# Designing a minibinder for a bacterial DUF2750 protein

The target is a bacterial DUF2750 domain-containing protein.

Target sequence: MSVSAAHATVFYEEILKNGEVWAIRDAGGLPAPLNGDGDRSMPFWSLRSRAERVIANVPDYRDFEPMAIRLDAWRTRWIDGLEGDGILVGLNWTGARATGYDFRPAEVRTRLGAIENKE

Starting binder: MREPRLLPGVSLDDGSVLARSGDRLLAPVEDAEALPEDAEVWILDRRRGRFRRFRVLRAEGKKALLREVRQ

Folding the sequences together gives this model.
């Protein structure tokens, strides 16, 4: 199992357990920054505490607040919307620059379904 | 409260918006019946790298009239 696959599995298991996904927002909206490959990616966190840690540690996000999204809405309407807009899905970004692995929405949909079916 | 959602395939800066005036936006939608009044929608501003927040004022046919919500 690759490092990125292992990282993503934790995200999927936690959102399936809790029924929710966390984003961050400020007055300007939800972020979709360019990643190292030049693609835009919207970050999400499997726990509120993971999102809060990023807000506390990343200067660019210091005025943001966490925003909960129900899993049933996230895995359908949000994932479909990101796919339609050509925006990647960032899972559990960490560190002082808030970076991590980014996935195509179609891959997220497939992987979440596969993990759900093993339970 | 209406569950928030993205408005897929619409971006503020790629010509997909049908009309703009001040804080109001007329956007194409696949099915207006699936988009209730007062629903919160988020629309991509690709140049800024942000999904900006709007609320549905009304939707009919293949169009929705939205108003931007700022804090």
């Amino acid at each position: 199992m690759s490092v990125s696959a292992a990282h993503a599995t934790v995200f999927y298991e936690e959102i399936l357990k809790n029924g929710e996904v966390w984003a961050i927002r400020d007055a300007g909206g939800l972020p979709a920054p360019l990643n190292g490959d030049g693609d835009r990616s919207m970050p999400f966190w499997s726990l509120r505490s993971r999102a809060e840690r990023v807000i506390a540690n990343v200067p660019d996000y210091r005025d943001f607040e966490p925003m909960a999204i129900r899993l049933d809405a996230w895995r359908t309407r949000w994932i479909d919307g990101l796919e339609g807009d050509g925006i990647l899905v960032g899972l559990n970004w960490t560190g002082a620059r808030a970076t991590g692995y980014d996935f195509r929405p179609a891959e997220v949909r497939t992987r979440l379904g596969a993990i759900e079916n093993k339970e | 409260m209406r569950e928030p959602r993205l408005l897929p395939g619409v971006s503020l800066d790629d010509g997909s918006v049908l009309a703009r005036s001040g804080d109001r936006l007329l956007a194409p939608v696949e099915d207006a019946e699936a988009l209730p009044e007062d629903a919160e929608v988020w629309i991509l501003d690709r140049r800024r790298g942000r999904f900006r927040r709007f609320r549905v004022l009304r939707a009919e046919g293949k169009k929705a009239l939205l108003r931007e919500v700022r804090q």

Every structure and change in binding described here is a computer prediction, not an experimental observation.

1. What happens when P8A replaces a proline in a binder loop? The design ranks about the same as the starting binder, which remains the reference, the best design so far. Proline and alanine both just graze target G81 and D85, so the rigid ring seems to add little. New contacts elsewhere, including a salt bridge from binder E40 to target R25, bring no clear benefit.

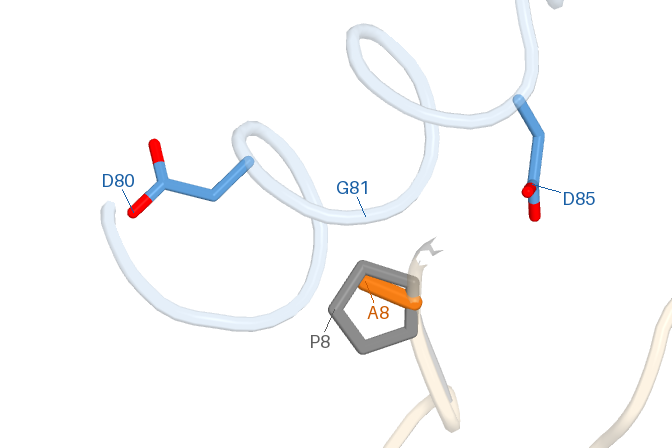
P8A beside target D80, G81 and D85, with the old side chain in gray, the new one in orange and target residues in blue. These views use one predicted model apiece and draw its polar contacts as dashes; the text goes by what most predictions agree on, which may be fewer bonds.

2. How does E3L, near the binder's N-terminus, fare? Its rank is essentially unchanged. The glutamate rests against target A73, whereas the uncharged leucine lies against target R70 and R77. Meanwhile binder P4 loses contact with target M67, and binder W42 with target R25, so gains and losses may cancel.

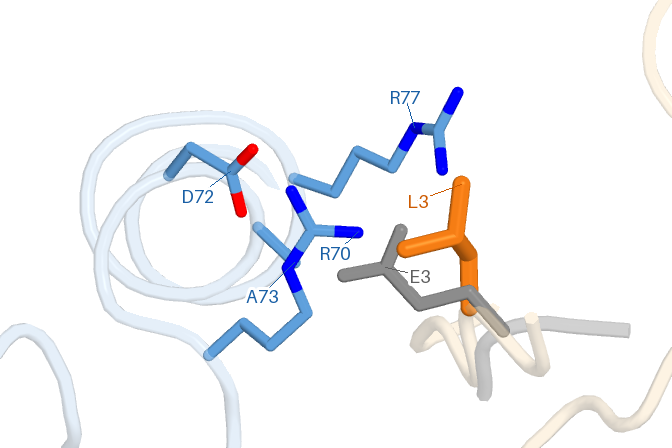
E3L with target R70, D72, A73 and R77.

3. Does giving a loop glycine a side chain, with G9N, matter? The design ranks level with the reference. The glycine backbone forms a hydrogen bond to target D85, while asparagine only brushes target G84 and D85. Either that bond is dispensable, or new contacts compensate: binder P4 packs against target W78, and binder E40 pairs with target R25.

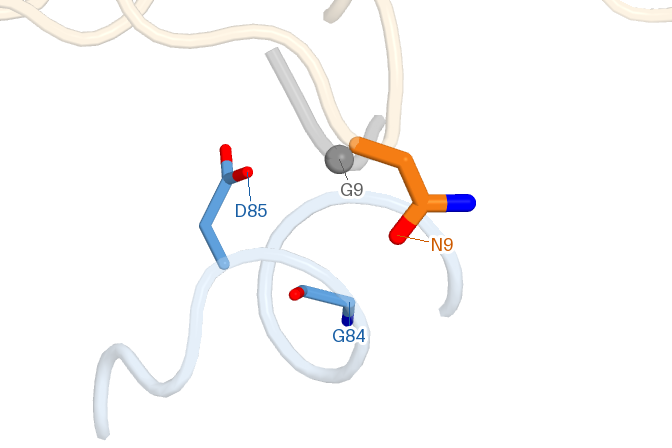
G9N next to target G84 and D85.

4. What does R46H do in the loop between the binder's third and fourth strands? It ranks worse. Both residues bond to target R40 through their own backbone, but only arginine also hydrogen bonds to the backbone of target D85. Histidine is probably too short to reach. Despite some gains elsewhere, nearby packing also suffers, as binder L44 leaves target D85 and binder F51 leaves target I87.

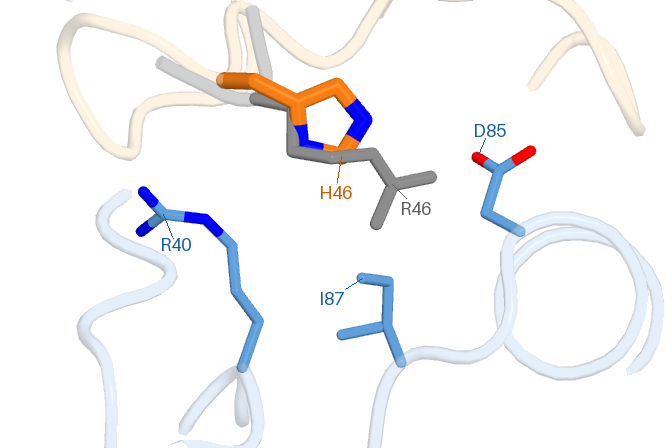
R46H with target R40, D85 and I87.

5. And a larger ring at the same position, R46W? This also ranks worse than the reference. No reliable bound arrangement is predicted, so there are no new contacts to inspect. Taken with histidine, the result suggests that the site prefers arginine's long, flexible hydrogen bond donor to a ring.

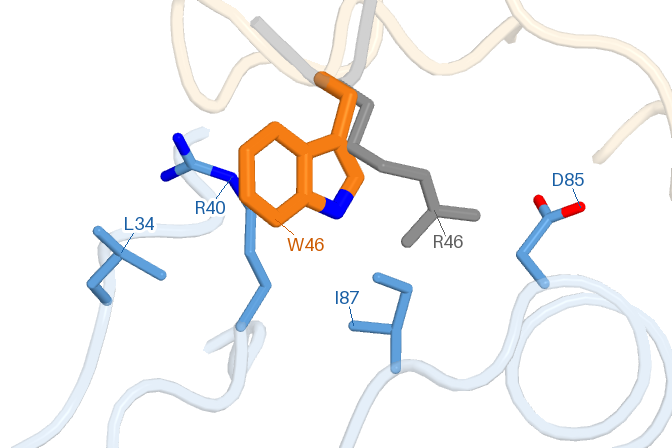
R46W among target L34, R40, D85 and I87.

6. What comes of R70Q, which removes a charge near the binder's C-terminus? The ranking hardly moves. Binder R70 only skims target A27, and glutamine has no lasting contact with the target, as fits a loop position at the fringe of the interface.

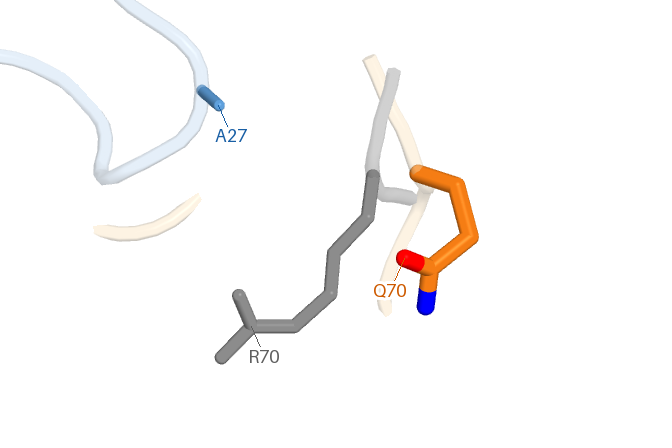
The binder's R70Q near target A27.

7. How does the binder's fourth strand take F51W? The design ranks worse. Phenylalanine sits in a hydrophobic patch formed by target L30, A32, M42, L82 and I87, while its backbone hydrogen bonds to that of L30. With tryptophan, the binder's placement becomes uncertain. The fused rings may be too broad for this space.

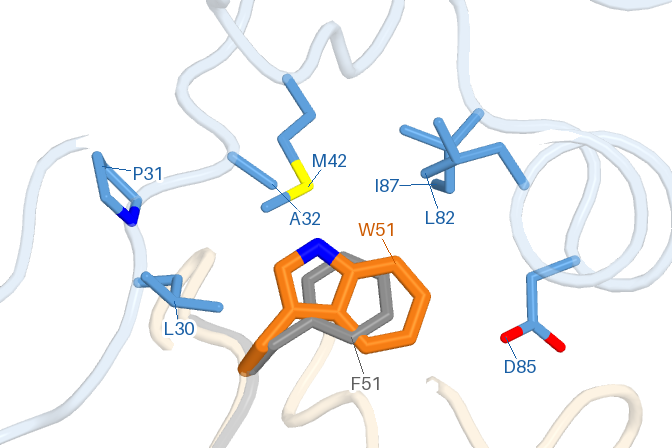
F51W with target L30, P31, A32, M42, L82, D85 and I87.

8. What about G49V, earlier in the same strand? It ranks far worse. The glycine forms a backbone-to-backbone hydrogen bond with target A32, and the valine design yields no trustworthy complex. A likely explanation is that glycine lets the chains approach closely, or adopts a backbone shape that branched valine resists.

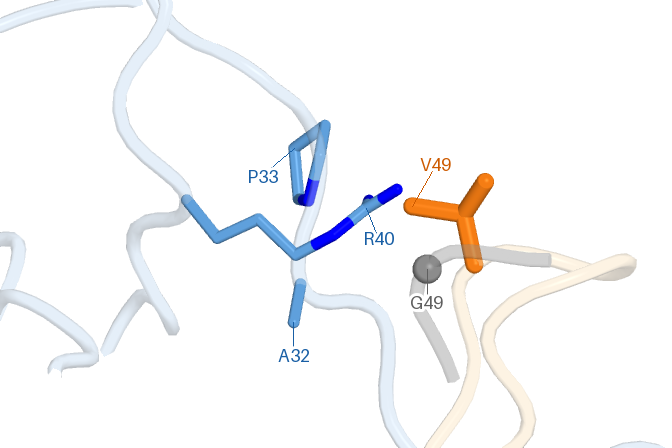
G49V beside target A32, P33 and R40.

9. Does R53Y, farther along that strand, change things? Yes, the design ranks far worse. Binder R53 lies close to target R25, so removing its positive charge might be expected to ease repulsion. Yet the tyrosine version cannot be placed on the target with confidence. The contacts do not explain this result.

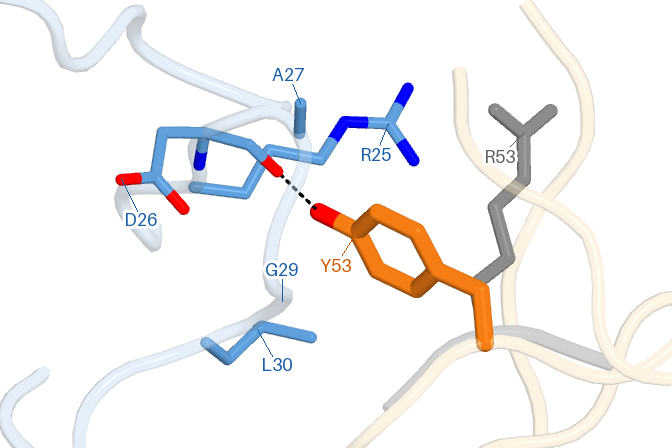
R53Y with target R25, D26, A27, G29 and L30.

10. What does adding a hydroxyl through F51Y do? This design ranks better and becomes the reference. Tyrosine keeps phenylalanine's backbone bond to target L30 and its packing against the hydrophobic patch. It also touches target D85 and hydrogen bonds to it, although binder R50 loses its packing with target P31. Unlike tryptophan, tyrosine preserves the ring's shape while offering a donor to the acid at the patch's edge, which plausibly accounts for the gain. Later designs carry Y51.

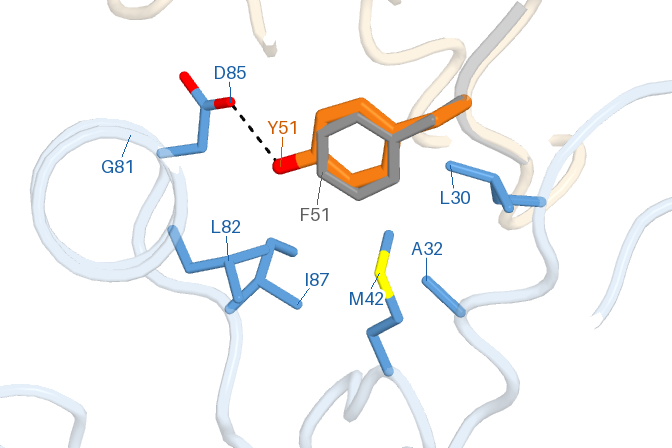
F51Y with target L30, A32, M42, G81, L82, D85 and I87.

11. How does L44F, in the binder's third strand, compare? It ranks worse than the new reference. Leucine lies against target D85 and I87. Phenylalanine keeps I87 but trades D85 for target A32 and R40, and binder Y51 loses its own contact with A32. The larger ring may be competing with the tyrosine for room.

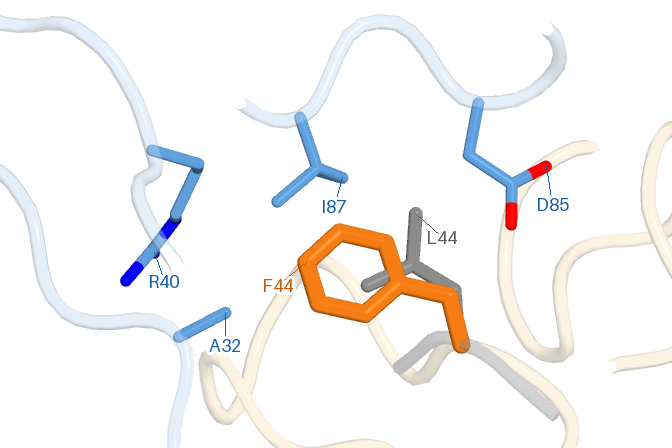
L44F among target A32, R40, D85 and I87.

12. What follows from R5I in the binder's N-terminal loop? The result is a worse rank. Arginine packs against target R77 despite their shared positive charge, whereas isoleucine finds no stable partner. Binder E3 and P8 also lose their packing with target A73 and G81, respectively. The long side chain may help seat this loop, outweighing the repulsion.

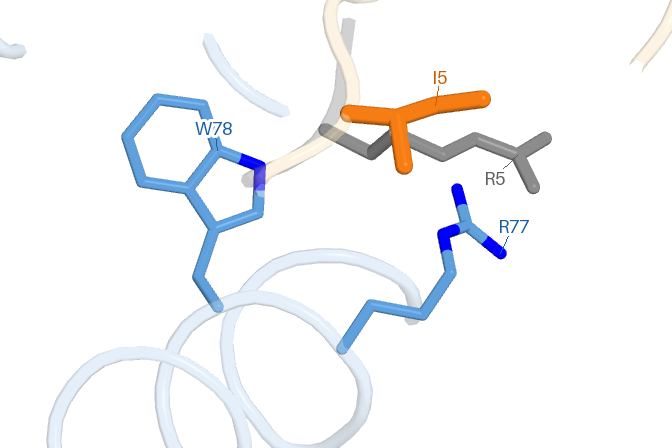
R5I beside target R77 and W78.

13. How does G49V behave with Y51 in place? Once again it ranks far worse. The reference has the glycine's backbone bond to target A32, while the valine design has no dependable predicted fit. Seeing this in both backgrounds strengthens the case that the position needs glycine's small size or flexibility.

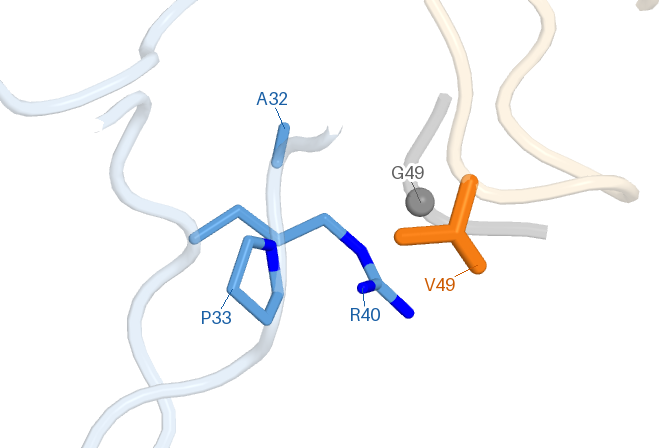
G49V with target A32, P33 and R40.

14. And P8A in the current reference? The two designs rank about equally. Proline now rests against target G81, and alanine does the same, so a small side chain appears sufficient. Binder Y51 loses its packing with target A32 at no evident cost, which suggests that this loss alone does not explain the L44F result.

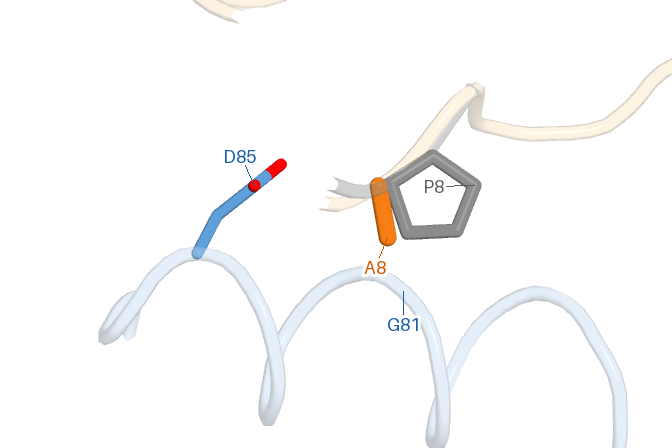
P8A next to target G81 and D85.

15. What is the effect of reversing a charge with R2E? The rank holds steady, and the reference stays. Neither residue at this binder loop position makes sustained contact with the target, so the charge probably has little to act on. Binder E3 comes away from target A73 without apparent penalty.

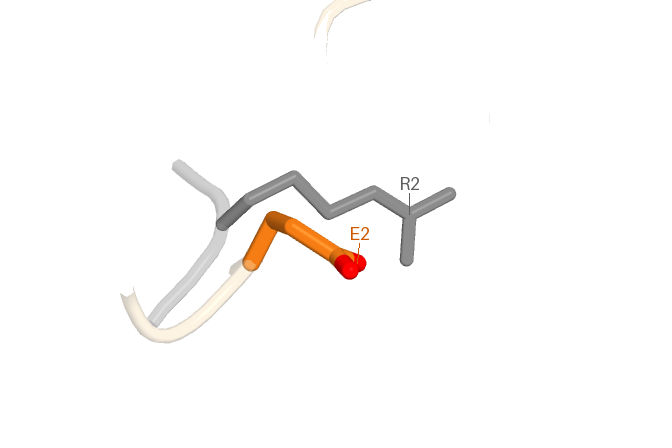
R2E, with no target residue close enough to be drawn.

16. What happens with a smaller aromatic residue in the third strand, W42Y? The design ranks far better and takes over as the reference. Tryptophan spreads across target R25, G29, L30 and M67. Tyrosine retains the hydrophobic contacts with L30 and M67, gives up G29, and hydrogen bonds to R25 instead of simply leaning on it. Binder E3 also loses contact with target A73. As at position 51, the likely advantage is a ring that covers nonpolar surface while its hydroxyl meets a charged neighbor.

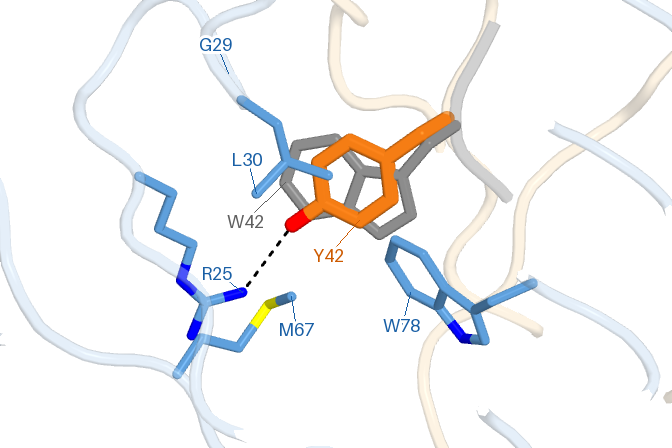
W42Y with target R25, G29, L30, M67 and W78.

The best design overall combines F51Y and W42Y. It ranks far better than the starting binder, and its interface is predicted with confidence.

Final binder: MREPRLLPGVSLDDGSVLARSGDRLLAPVEDAEALPEDAEVYILDRRRGRYRRFRVLRAEGKKALLREVRQ

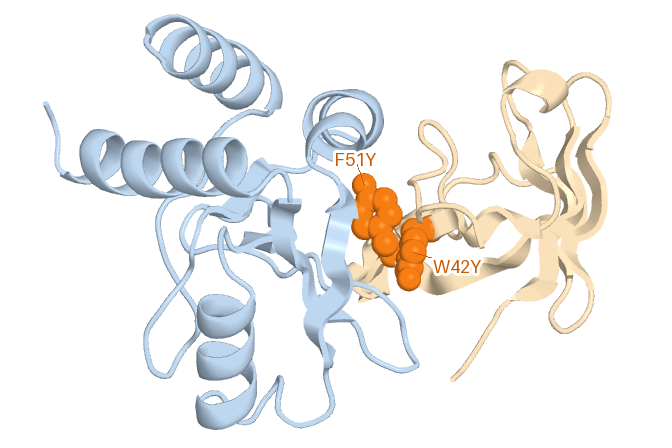
The whole final complex, with the target in pale blue, the binder in pale orange and the side chains changed by W42Y and F51Y as orange spheres.

So what does this target want from a binder? The predictions favor tyrosine at binder positions 42 and 51, where hydrophobic surface borders a charged residue. Y42 covers target L30 and M67 and bonds to target R25. Y51 occupies the patch of target L30, A32, M42, L82 and I87 and bonds to target D85.

Around these, the predictions favor glycine at binder position 49 for backbone pairing with target A32, leucine at 44 against target D85 and I87, and arginine at 46 to reach the backbone of target D85. Binder P4 and L6 pack around target W78, and binder R50 forms a salt bridge with target D26, though no substitution tests these positions.

The changes to avoid, by predicted binding, are bulkier replacements such as L44F, G49V and F51W, rings at position 46, and the swaps R5I and R53Y, even though both of those arginines sit near a like charge. Binder positions 2, 3, 8, 9 and 70 tolerate the substitutions tried, with no clear predicted gain.